# Nanobody design against a HicA family toxin

The target is an addiction module toxin of the HicA family from Candidatus Thiodiazotropha endoloripes.

Target sequence: MDYDELVARLEQSGNNTRCNDLKAWLEDAGFNLKQGKGNHFVITHPQIDGFTTGSFDCGHGTNKPVKKPYITKILNHIVKRYEEEIRNYLESKK

Starting nanobody binder, numbered sequentially along the chain: QVQLQESGGGLVQPGGSLRLSCAASGTPLSRYETGWYRQAPGKERELVASIFADGVTFYAESVEGRFTISRDNVKNTLYLQMNSLKPEDTAMYYCRDFYDGSWGQGTQVTVSS

Folding the sequences together gives this model.
């Protein structure tokens, strides 16, 4: 998956982004997800110096949708903020 | 161990203001995203506002322009300034440490005449 595909998935999914899909997309882009209490996940990226840690919650139950404010936050404040670093990471995987 | 204590809630008239505080211990609030959530009766808990470790803020659409999140790193305290309050803002308000997802006990905000 390349960077433009990641952005497109986050932009298109709206309120239908499932917890497991979001986790897989972020992990493929090099993010680590630390599970906190309940369905809380903390986002880190070991390949990005000075990365500002973000987070999200999954809904109750298995593979429920992630609420749109989290998707908007992740897209605009994490994925787009670190565009060049994520692109460089994805290129290094090839 | 993170411990969180909310305060500043109360009963206020429409158009009024309140300032919520969340005193934290066990970890610096400046290391992770932290924020405020609210839960109205019969509804799910929802994100109201958050502040990232570097100071960048995020607001839910329903409160943008009326609420301001801030953080005092010396006091290790998170604030929510709520202006132009509406009956729809009535809820239990919680702060949350996003390091491990700990919740505070909550503080009630009631907006009614």
């Amino acid at each position: 998956m390349d960077y433009d595909e990641l952005v497109a998935r986050l932009e298109q999914s709206g309120n239908n982004t499932r917890c497991n899909d979001l986790k897989a997309w972020l992990e493929d882009a090099g993010f680590n997800l630390k599970q906190g209490k309940g369905n809380h996940f903390v986002i880190t990226h070991p390949q990005i110096d000075g990365f500002t840690t973000g987070s999200f919650d999954c809904g109750h139950g298995t593979n429920k949708p992630v609420k749109k404010p989290y998707i908007t936050k992740i897209l605009n404040h994490i994925v787009k903020r670190y565009e060049e670093e994520i692109r460089n990471y994805l290129e290094s995987k090839k | 161990q993170v411990q969180l204590q909310e305060s500043g809630g109360g009963l206020v008239q429409p158009g009024g203001s309140l300032r919520l505080s969340c005193a934290a211990s066990g970890t610096p609030l400046s290391r992770y995203e932290t924020g405020w959530y609210r839960q109205a009766p019969g509804k799910e808990r929802e994100l109201v506002a958050s502040i990232f470790a570097d100071g960048v803020t995020f607001y839910a659409e329903s409160v943008e322009g009326r609420f301001t999140i801030s953080r005092d790193n010396v006091k290790n305290t998170l604030y929510l300034q709520m202006n132009s309050l509406k009956p729809e803002d009535t809820a239990m308000y919680y702060c949350r440490d996003f390091y491990d997802g700990s919740w505070g006990q909550g503080t009630q905000v009631t907006v009614s005449s």

Every structure here is computed, and every outcome comes from comparing predicted interfaces rather than from measurement.

## The three CDR loops

Step 1 changes the binder by F52D in CDR2 and F98L in CDR3. The starting design has no reliable placement on the target, so neither phenylalanine has known partners. Think of the pair as a predicted downgrade to binding. The variant is not reliably placed either. Losing two aromatic rings may cost contact surface, but the effects cannot be separated.

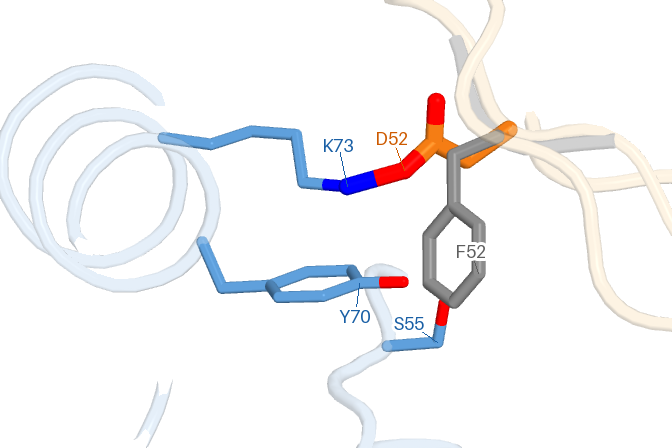
F52D near target S55, Y70 and K73, with the old binder laid onto the new pose, the old side chain gray, the new one orange and target residues blue. In every panel, a dashed line is a polar contact in that particular model; only those that persist from model to model count as bonds in the text.

Step 2 makes F58Y in CDR2 and Y99P in CDR3, where the old rings have no assignable contacts. For the binder carrying both, predicted association is on par with the parent sequence, the best design so far. Placement stays uncertain, and the changes are not kept.

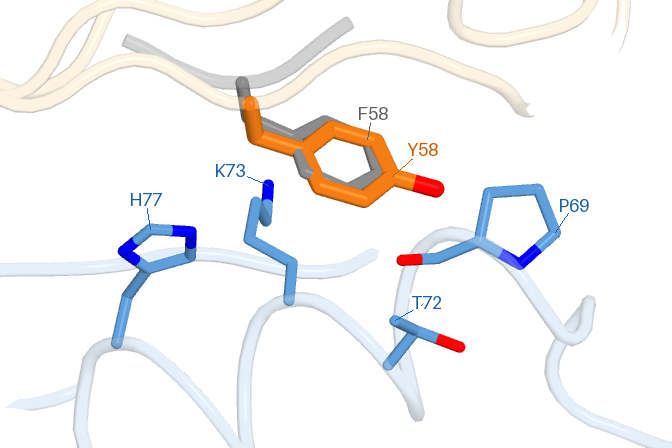
F58Y with target P69, T72, K73 and H77.

In step 3 the binder is altered by D54G, removing a CDR2 carboxylate whose partners are undefined. Its predicted grip is thereby loosened. Glycine gives up a charge and adds flexibility, but without a dependable pose neither can be singled out.

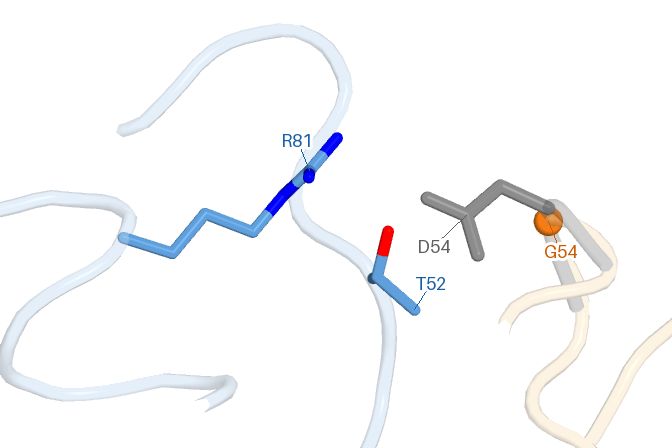
D54G with target T52 and R81.

Step 4 brings S50K and V56Q to CDR2, replacing two small residues with no established contacts. Think of these as a downgrade to computed binding. Both new side chains are longer and one is positive, though the binder's position is too uncertain to explain the loss.

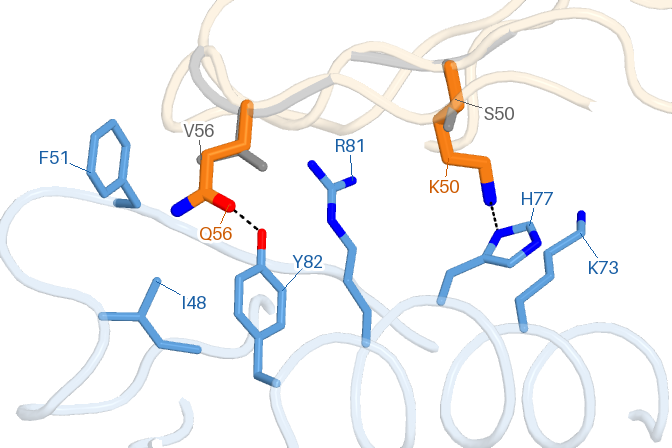
S50K and V56Q near target F51, K73, H77 and R81, with the old binder laid onto the new pose.

Step 5 makes F98R and Y99F at neighboring CDR3 positions, again without known partners. For this binder, modelled association is disfavored relative to the parent sequence. It gains a positive charge and loses a hydroxyl, and no trustworthy contacts show which matters.

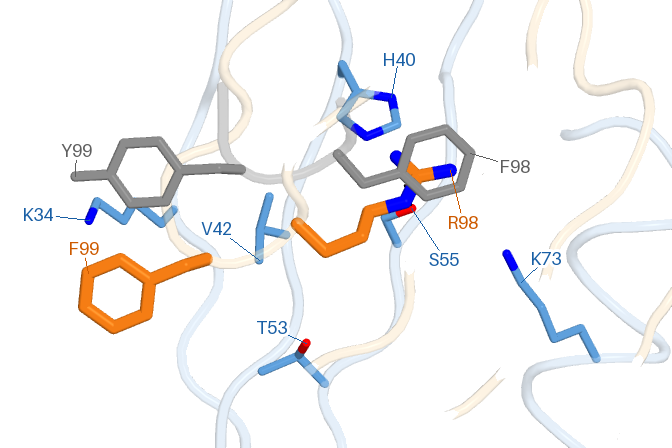
F98R and Y99F with target K34, H40, V42 and S55.

In step 6 the binder is altered by E33L in CDR1 and A53N in CDR2, neither of which has a defined contact to lose. Its predicted hold weakens. The pose remains unresolved, leaving the cause open.

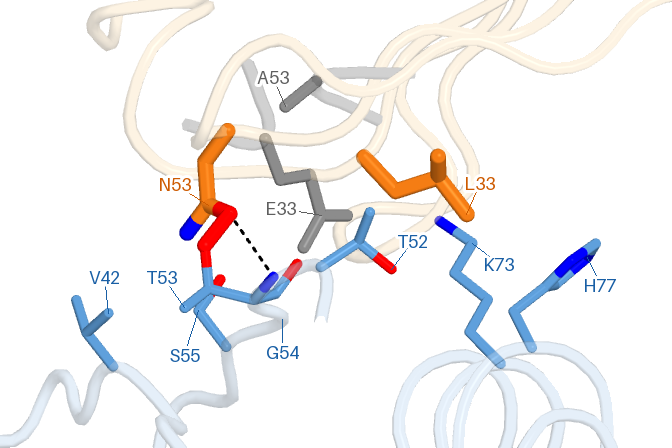
E33L and A53N with target T52, T53, S55 and K73.

Step 7 enlarges two side chains with no known partners, through Y32W in CDR1 and D100E in CDR3. Think of the pair as neutral for predicted binding. Neither design docks convincingly, so the tie says little about what these positions tolerate. The starting design remains the parent sequence.

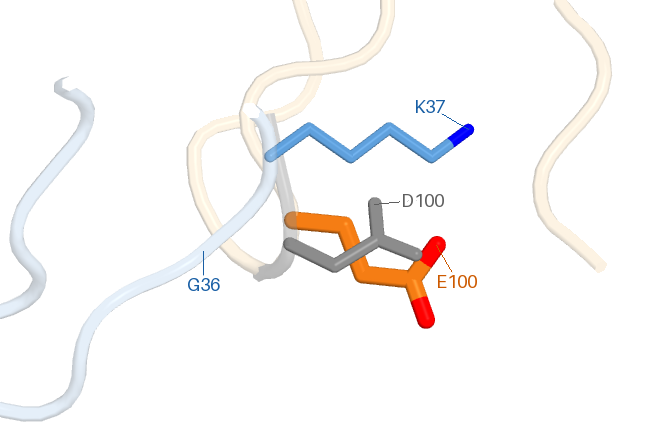
D100E with target G36 and K37.

## The far ends of CDR2 and CDR3

Step 8 pairs F58Y in CDR2 with G101D in CDR3, where neither old residue has an assignable contact. For the binder carrying both, predicted association is favored over the parent sequence, and both are carried forward. A credible pose appears. Binder Y58 rests against the target's helical K73 and H77, while binder D101 meets target K37 and H40. An acid plausibly suits that lysine and histidine patch, but this step alone cannot divide the credit.

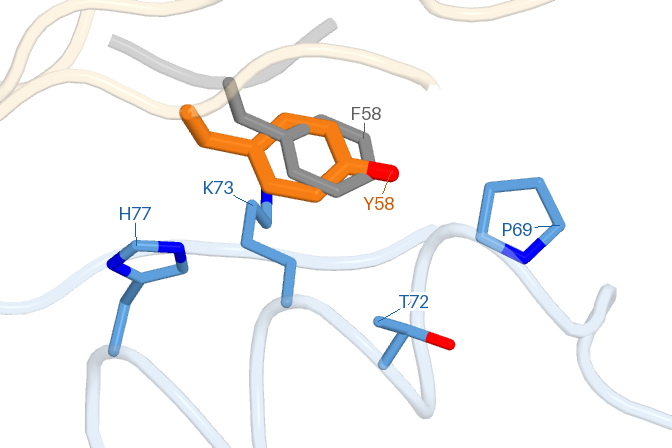
F58Y with target P69, T72, K73 and H77.

In step 9 the binder is altered by D101G, taking away the side chain that lies against target K37 and H40. Its computed grip is thereby loosened, and the pose becomes uncertain again. Y58 is still present, so tyrosine alone does not sustain the interface. The aspartate stays.

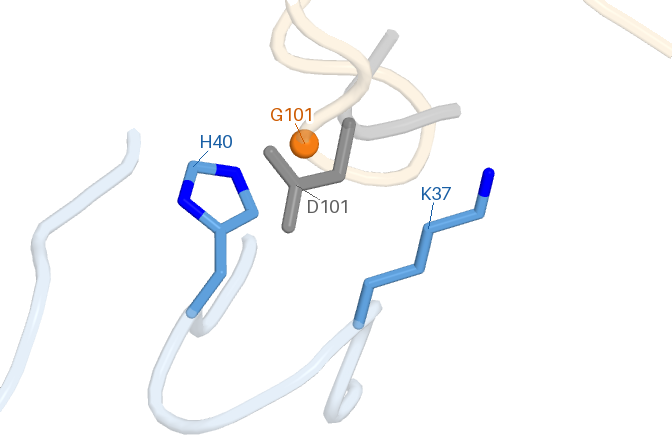
D101G with target K37 and H40.

Step 10 makes Y58I and F98Y. Binder Y58 touches target K73 and H77, while binder F98 lies against target H40 and S55 and hydrogen bonds to H40 through its backbone. Think of the pair as a large predicted downgrade. No reliable pose survives. Isoleucine may be a poor substitute for a flat ring, or the added hydroxyl at 98 may not fit.

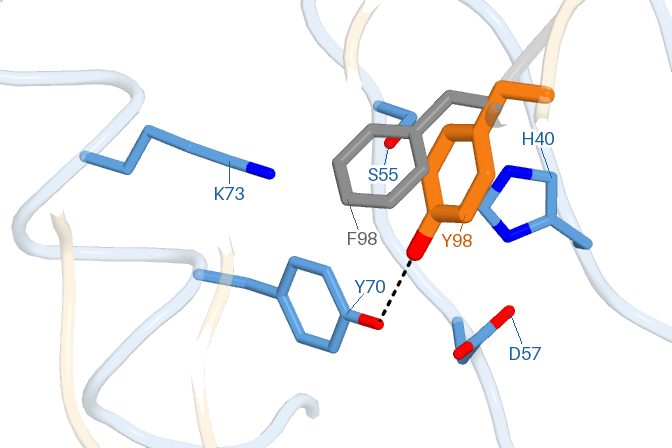
F98Y with target H40, S55, D57, Y70 and K73.

Step 11 makes Y58F, removing the hydroxyl from the ring beside target K73 and H77. For this binder, modelled association is favored, and it becomes the parent sequence. F58 keeps both partners and also reaches target P69 and T72, while the backbone of binder R45 gains a hydrogen bond to target K67. The less polar ring probably settles more snugly against the helix. G101D is now the only difference from the start, so it accounts for the gain to this point.

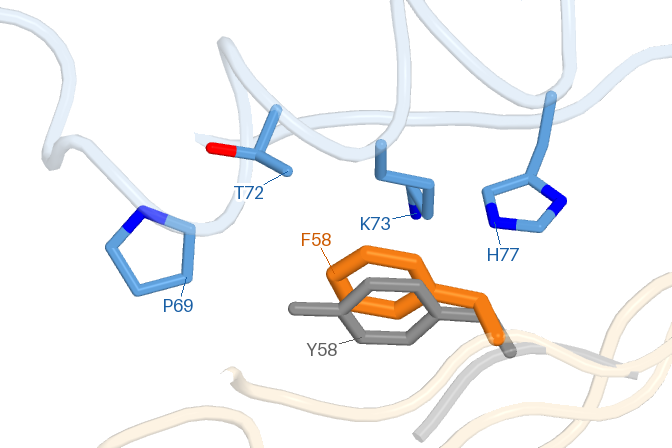
Y58F with target P69, T72, K73 and H77.

## Aromatic and charged side chains at the interface

In step 12 the binder is altered by Y32F and F52L. In CDR1, Y32 contacts target V42, F51 and G54 and hydrogen bonds to the G54 backbone. In CDR2, F52 contacts target T53, K73 and H77. The predicted grip is greatly loosened, and the binder loses its defined position. Removing either the hydrogen-bonding hydroxyl at 32 or the ring at 52 could be responsible.

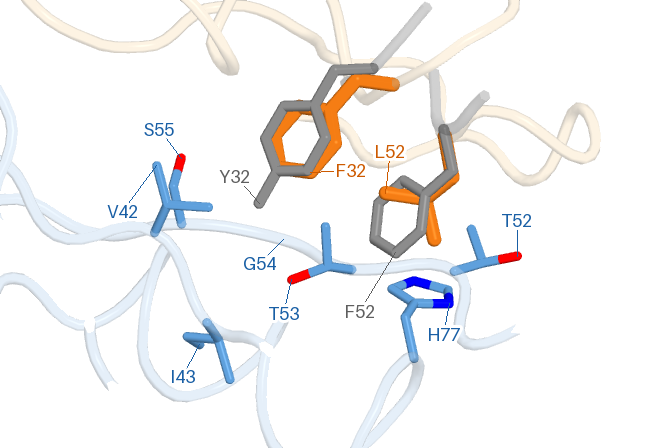
Y32F and F52L with target V42, T53, G54 and H77.

Step 13 makes F58N at the binder ring that covers target P69, T72, K73 and H77. Think of it as a major downgrade to predicted binding, with no dependable pose left. A small polar amide probably cannot cover this surface. Both phenylalanine and tyrosine can support a pose here, which points to a preference for an aromatic ring.

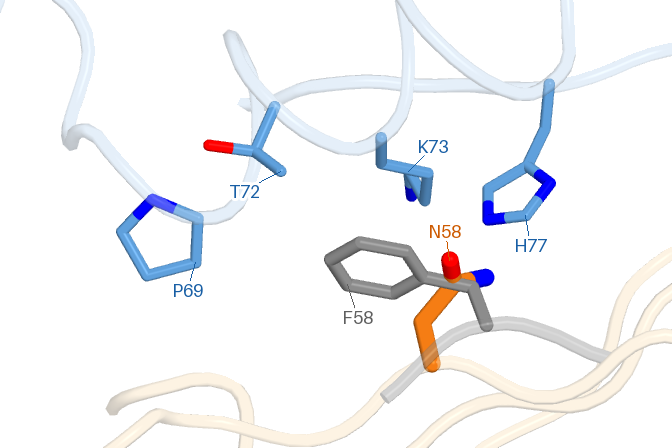
F58N with target P69, T72, K73 and H77.

Step 14 makes R96N in CDR3. The arginine forms a salt bridge with target D57 and both touches and hydrogen bonds to target H40. For the binder carrying R96N, computed association is strongly disfavored, and placement becomes unreliable. Asparagine is shorter and uncharged, so it probably cannot replace links that this parent sequence relies on.

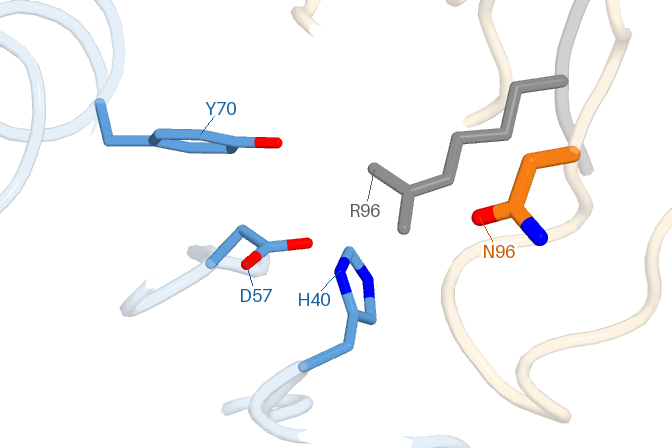
R96N with target H40, D57 and Y70.

In step 15 the binder is altered by D54W, at the CDR2 aspartate that touches target T52 and forms a salt bridge with target R81. Its predicted hold becomes far weaker, and the pose is no longer credible. Glycine also fared worse here in step 3. Since both a tiny and a bulky replacement lose, the missing negative charge is a likely common cause.

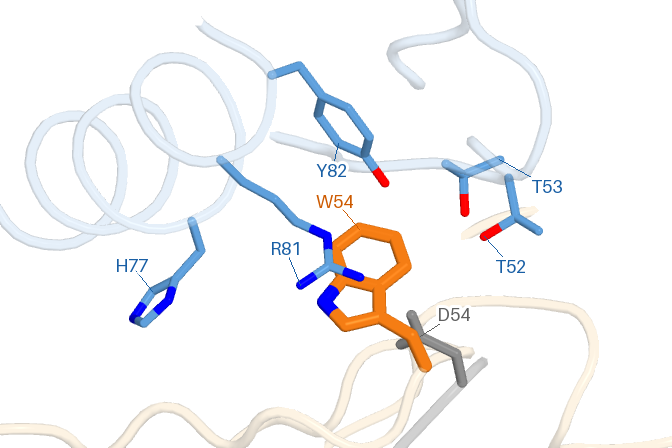
D54W with target T52, T53, H77, R81 and Y82.

Step 16 makes D101N at the CDR3 residue now resting against target H40. Think of it as a large downgrade to modelled binding, again without a settled pose. Asparagine keeps nearly the same shape but drops the charge. Together with the glycine result, this suggests that the carboxylate matters, perhaps through attraction to nearby target K37, although the parent sequence shows no salt bridge there.

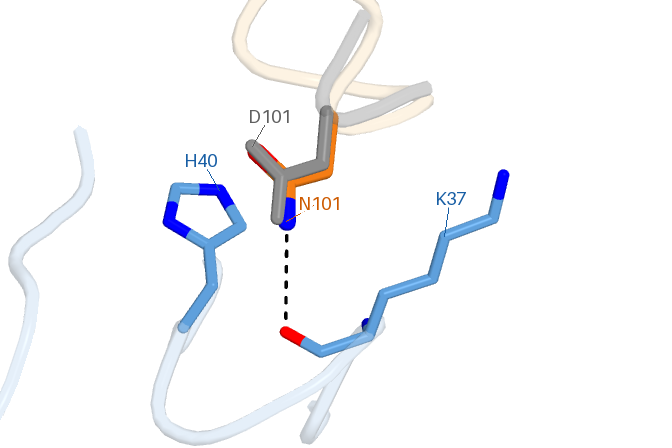
D101N with target K37 and H40.

## The target's H40 strand and H77 helix

Step 17 combines R96N and F98G in CDR3. Binder R96 links to target H40 and D57, while binder F98 lies against target H40 and S55 and makes a backbone hydrogen bond to H40. For the binder carrying both, predicted association is strongly favored over the parent sequence, and both are carried forward.

The pose shifts. Binder N96 only grazes target H40, and G98 has just slight contact with target V42 and T53. Binder Y32 loses its contacts with target V42, F51 and G54. In exchange, the backbone of binder E33 hydrogen bonds to target T53, and framework residues Y37 and E44 meet target H40 and H60, respectively. Removing two bulky side chains probably lets the surrounding surface seat better. R96N alone lost heavily and F98G is never tested alone, so the gain belongs to the pair.

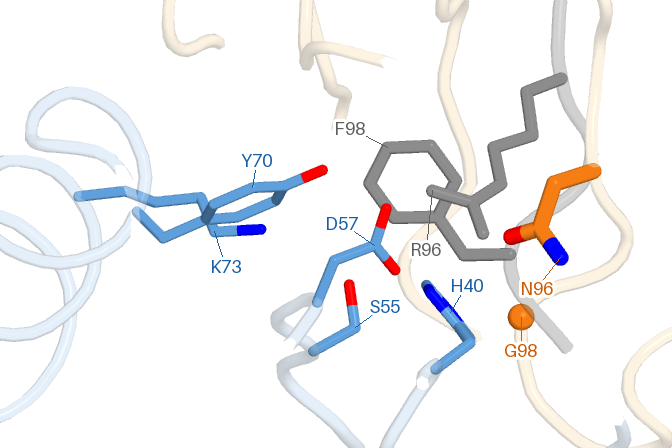
F98G and R96N with target H40, S55, D57, Y70 and K73.

In step 18 the binder is altered by F52L alone, where the CDR2 ring now lies against target K73, H77 and I78. Its predicted grip is greatly loosened. Leucine retains only H77. Binder V56 picks up contact with that histidine, but binder Y37 loses target Y70 and binder L47 loses target K73. The broad ring seems to support the fit of the framework as well, consistent with the losses in both earlier variants that replaced it.

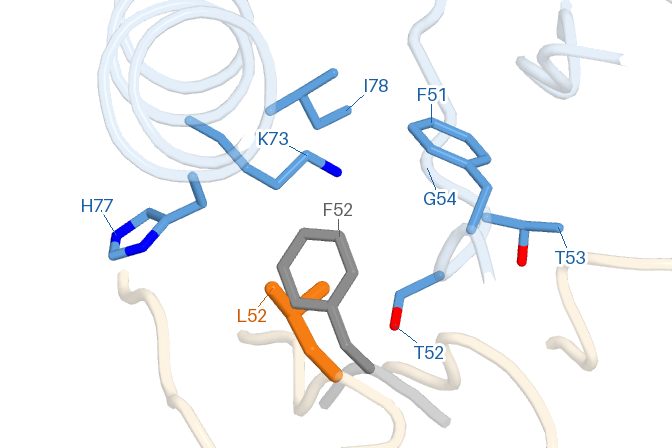
F52L with target T53, K73, H77 and I78.

Step 19 makes N96R and D100E in CDR3. Binder N96 only brushes target H40, while binder D100 forms a salt bridge with target K34. Think of the pair as a large downgrade to predicted binding. R96 regains its links to target H40 and D57, but E100 loses the K34 bridge and only skims target K37.

Binder E44 gains a salt bridge to target K67, F52 reaches target T52, and the G98 backbone hydrogen bonds to target H40. However, binder E33 loses target T53 and G54, and binder Y37 loses target H40. The arginine may undo the improved seating, or the longer acid may misplace its charge. Neither change is kept.

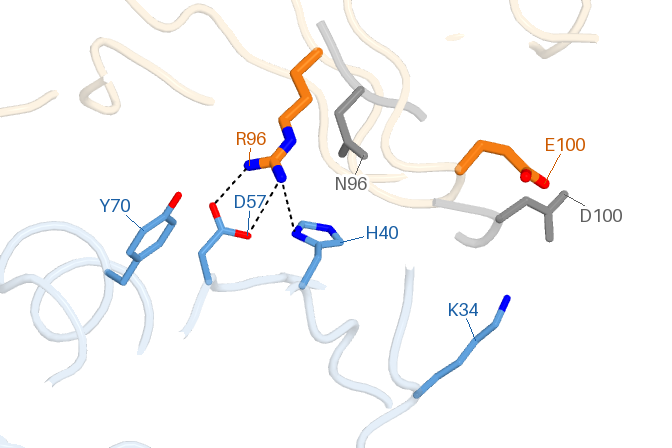
N96R and D100E with target K34, H40, D57 and Y70.

## The whole interface

The best design is the one from step 17, which differs from the start by R96N, F98G and G101D. It has a confidently modelled interface and far better predicted binding than the start.

Final sequence: QVQLQESGGGLVQPGGSLRLSCAASGTPLSRYETGWYRQAPGKERELVASIFADGVTFYAESVEGRFTISRDNVKNTLYLQMNSLKPEDTAMYYCNDGYDDSWGQGTQVTVSS

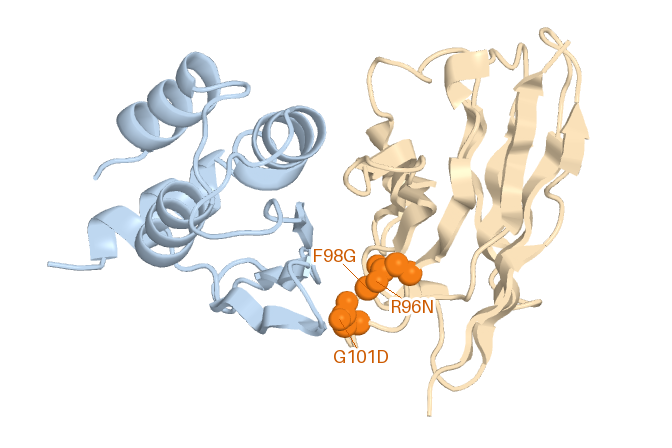
The final complex, with the target pale blue, the binder pale orange and side chains that differ from the start as orange spheres.

The predictions favor aromatic rings against the target's helical surface. Binder F52 covers target K73, H77 and I78, and binder F58 covers target P69, T72, K73 and H77. Framework residues extend this surface, with binder Y37 and W103 at target H40, L47 at target Y70 and K73, and A60 at target P69, although these positions are never varied.

They also favor acids facing the target's basic residues. Binder D101 touches target G36 and hydrogen bonds to the K37 backbone, and binder D54 pairs with target R81. Both are supported by single changes. Binder E33 pairs with target K73 and hydrogen bonds to T53 and S55, while binder D100 pairs with target K34, but these two are only changed alongside other positions. Target D57 finds its positive partner in binder R45.

Near the target's H40 strand, the predictions favor the compact N96 and G98 together. They argue against shrinking position 96 while F98 remains, removing the charge at 54 or 101, and giving up the phenylalanine rings at 52 or 58.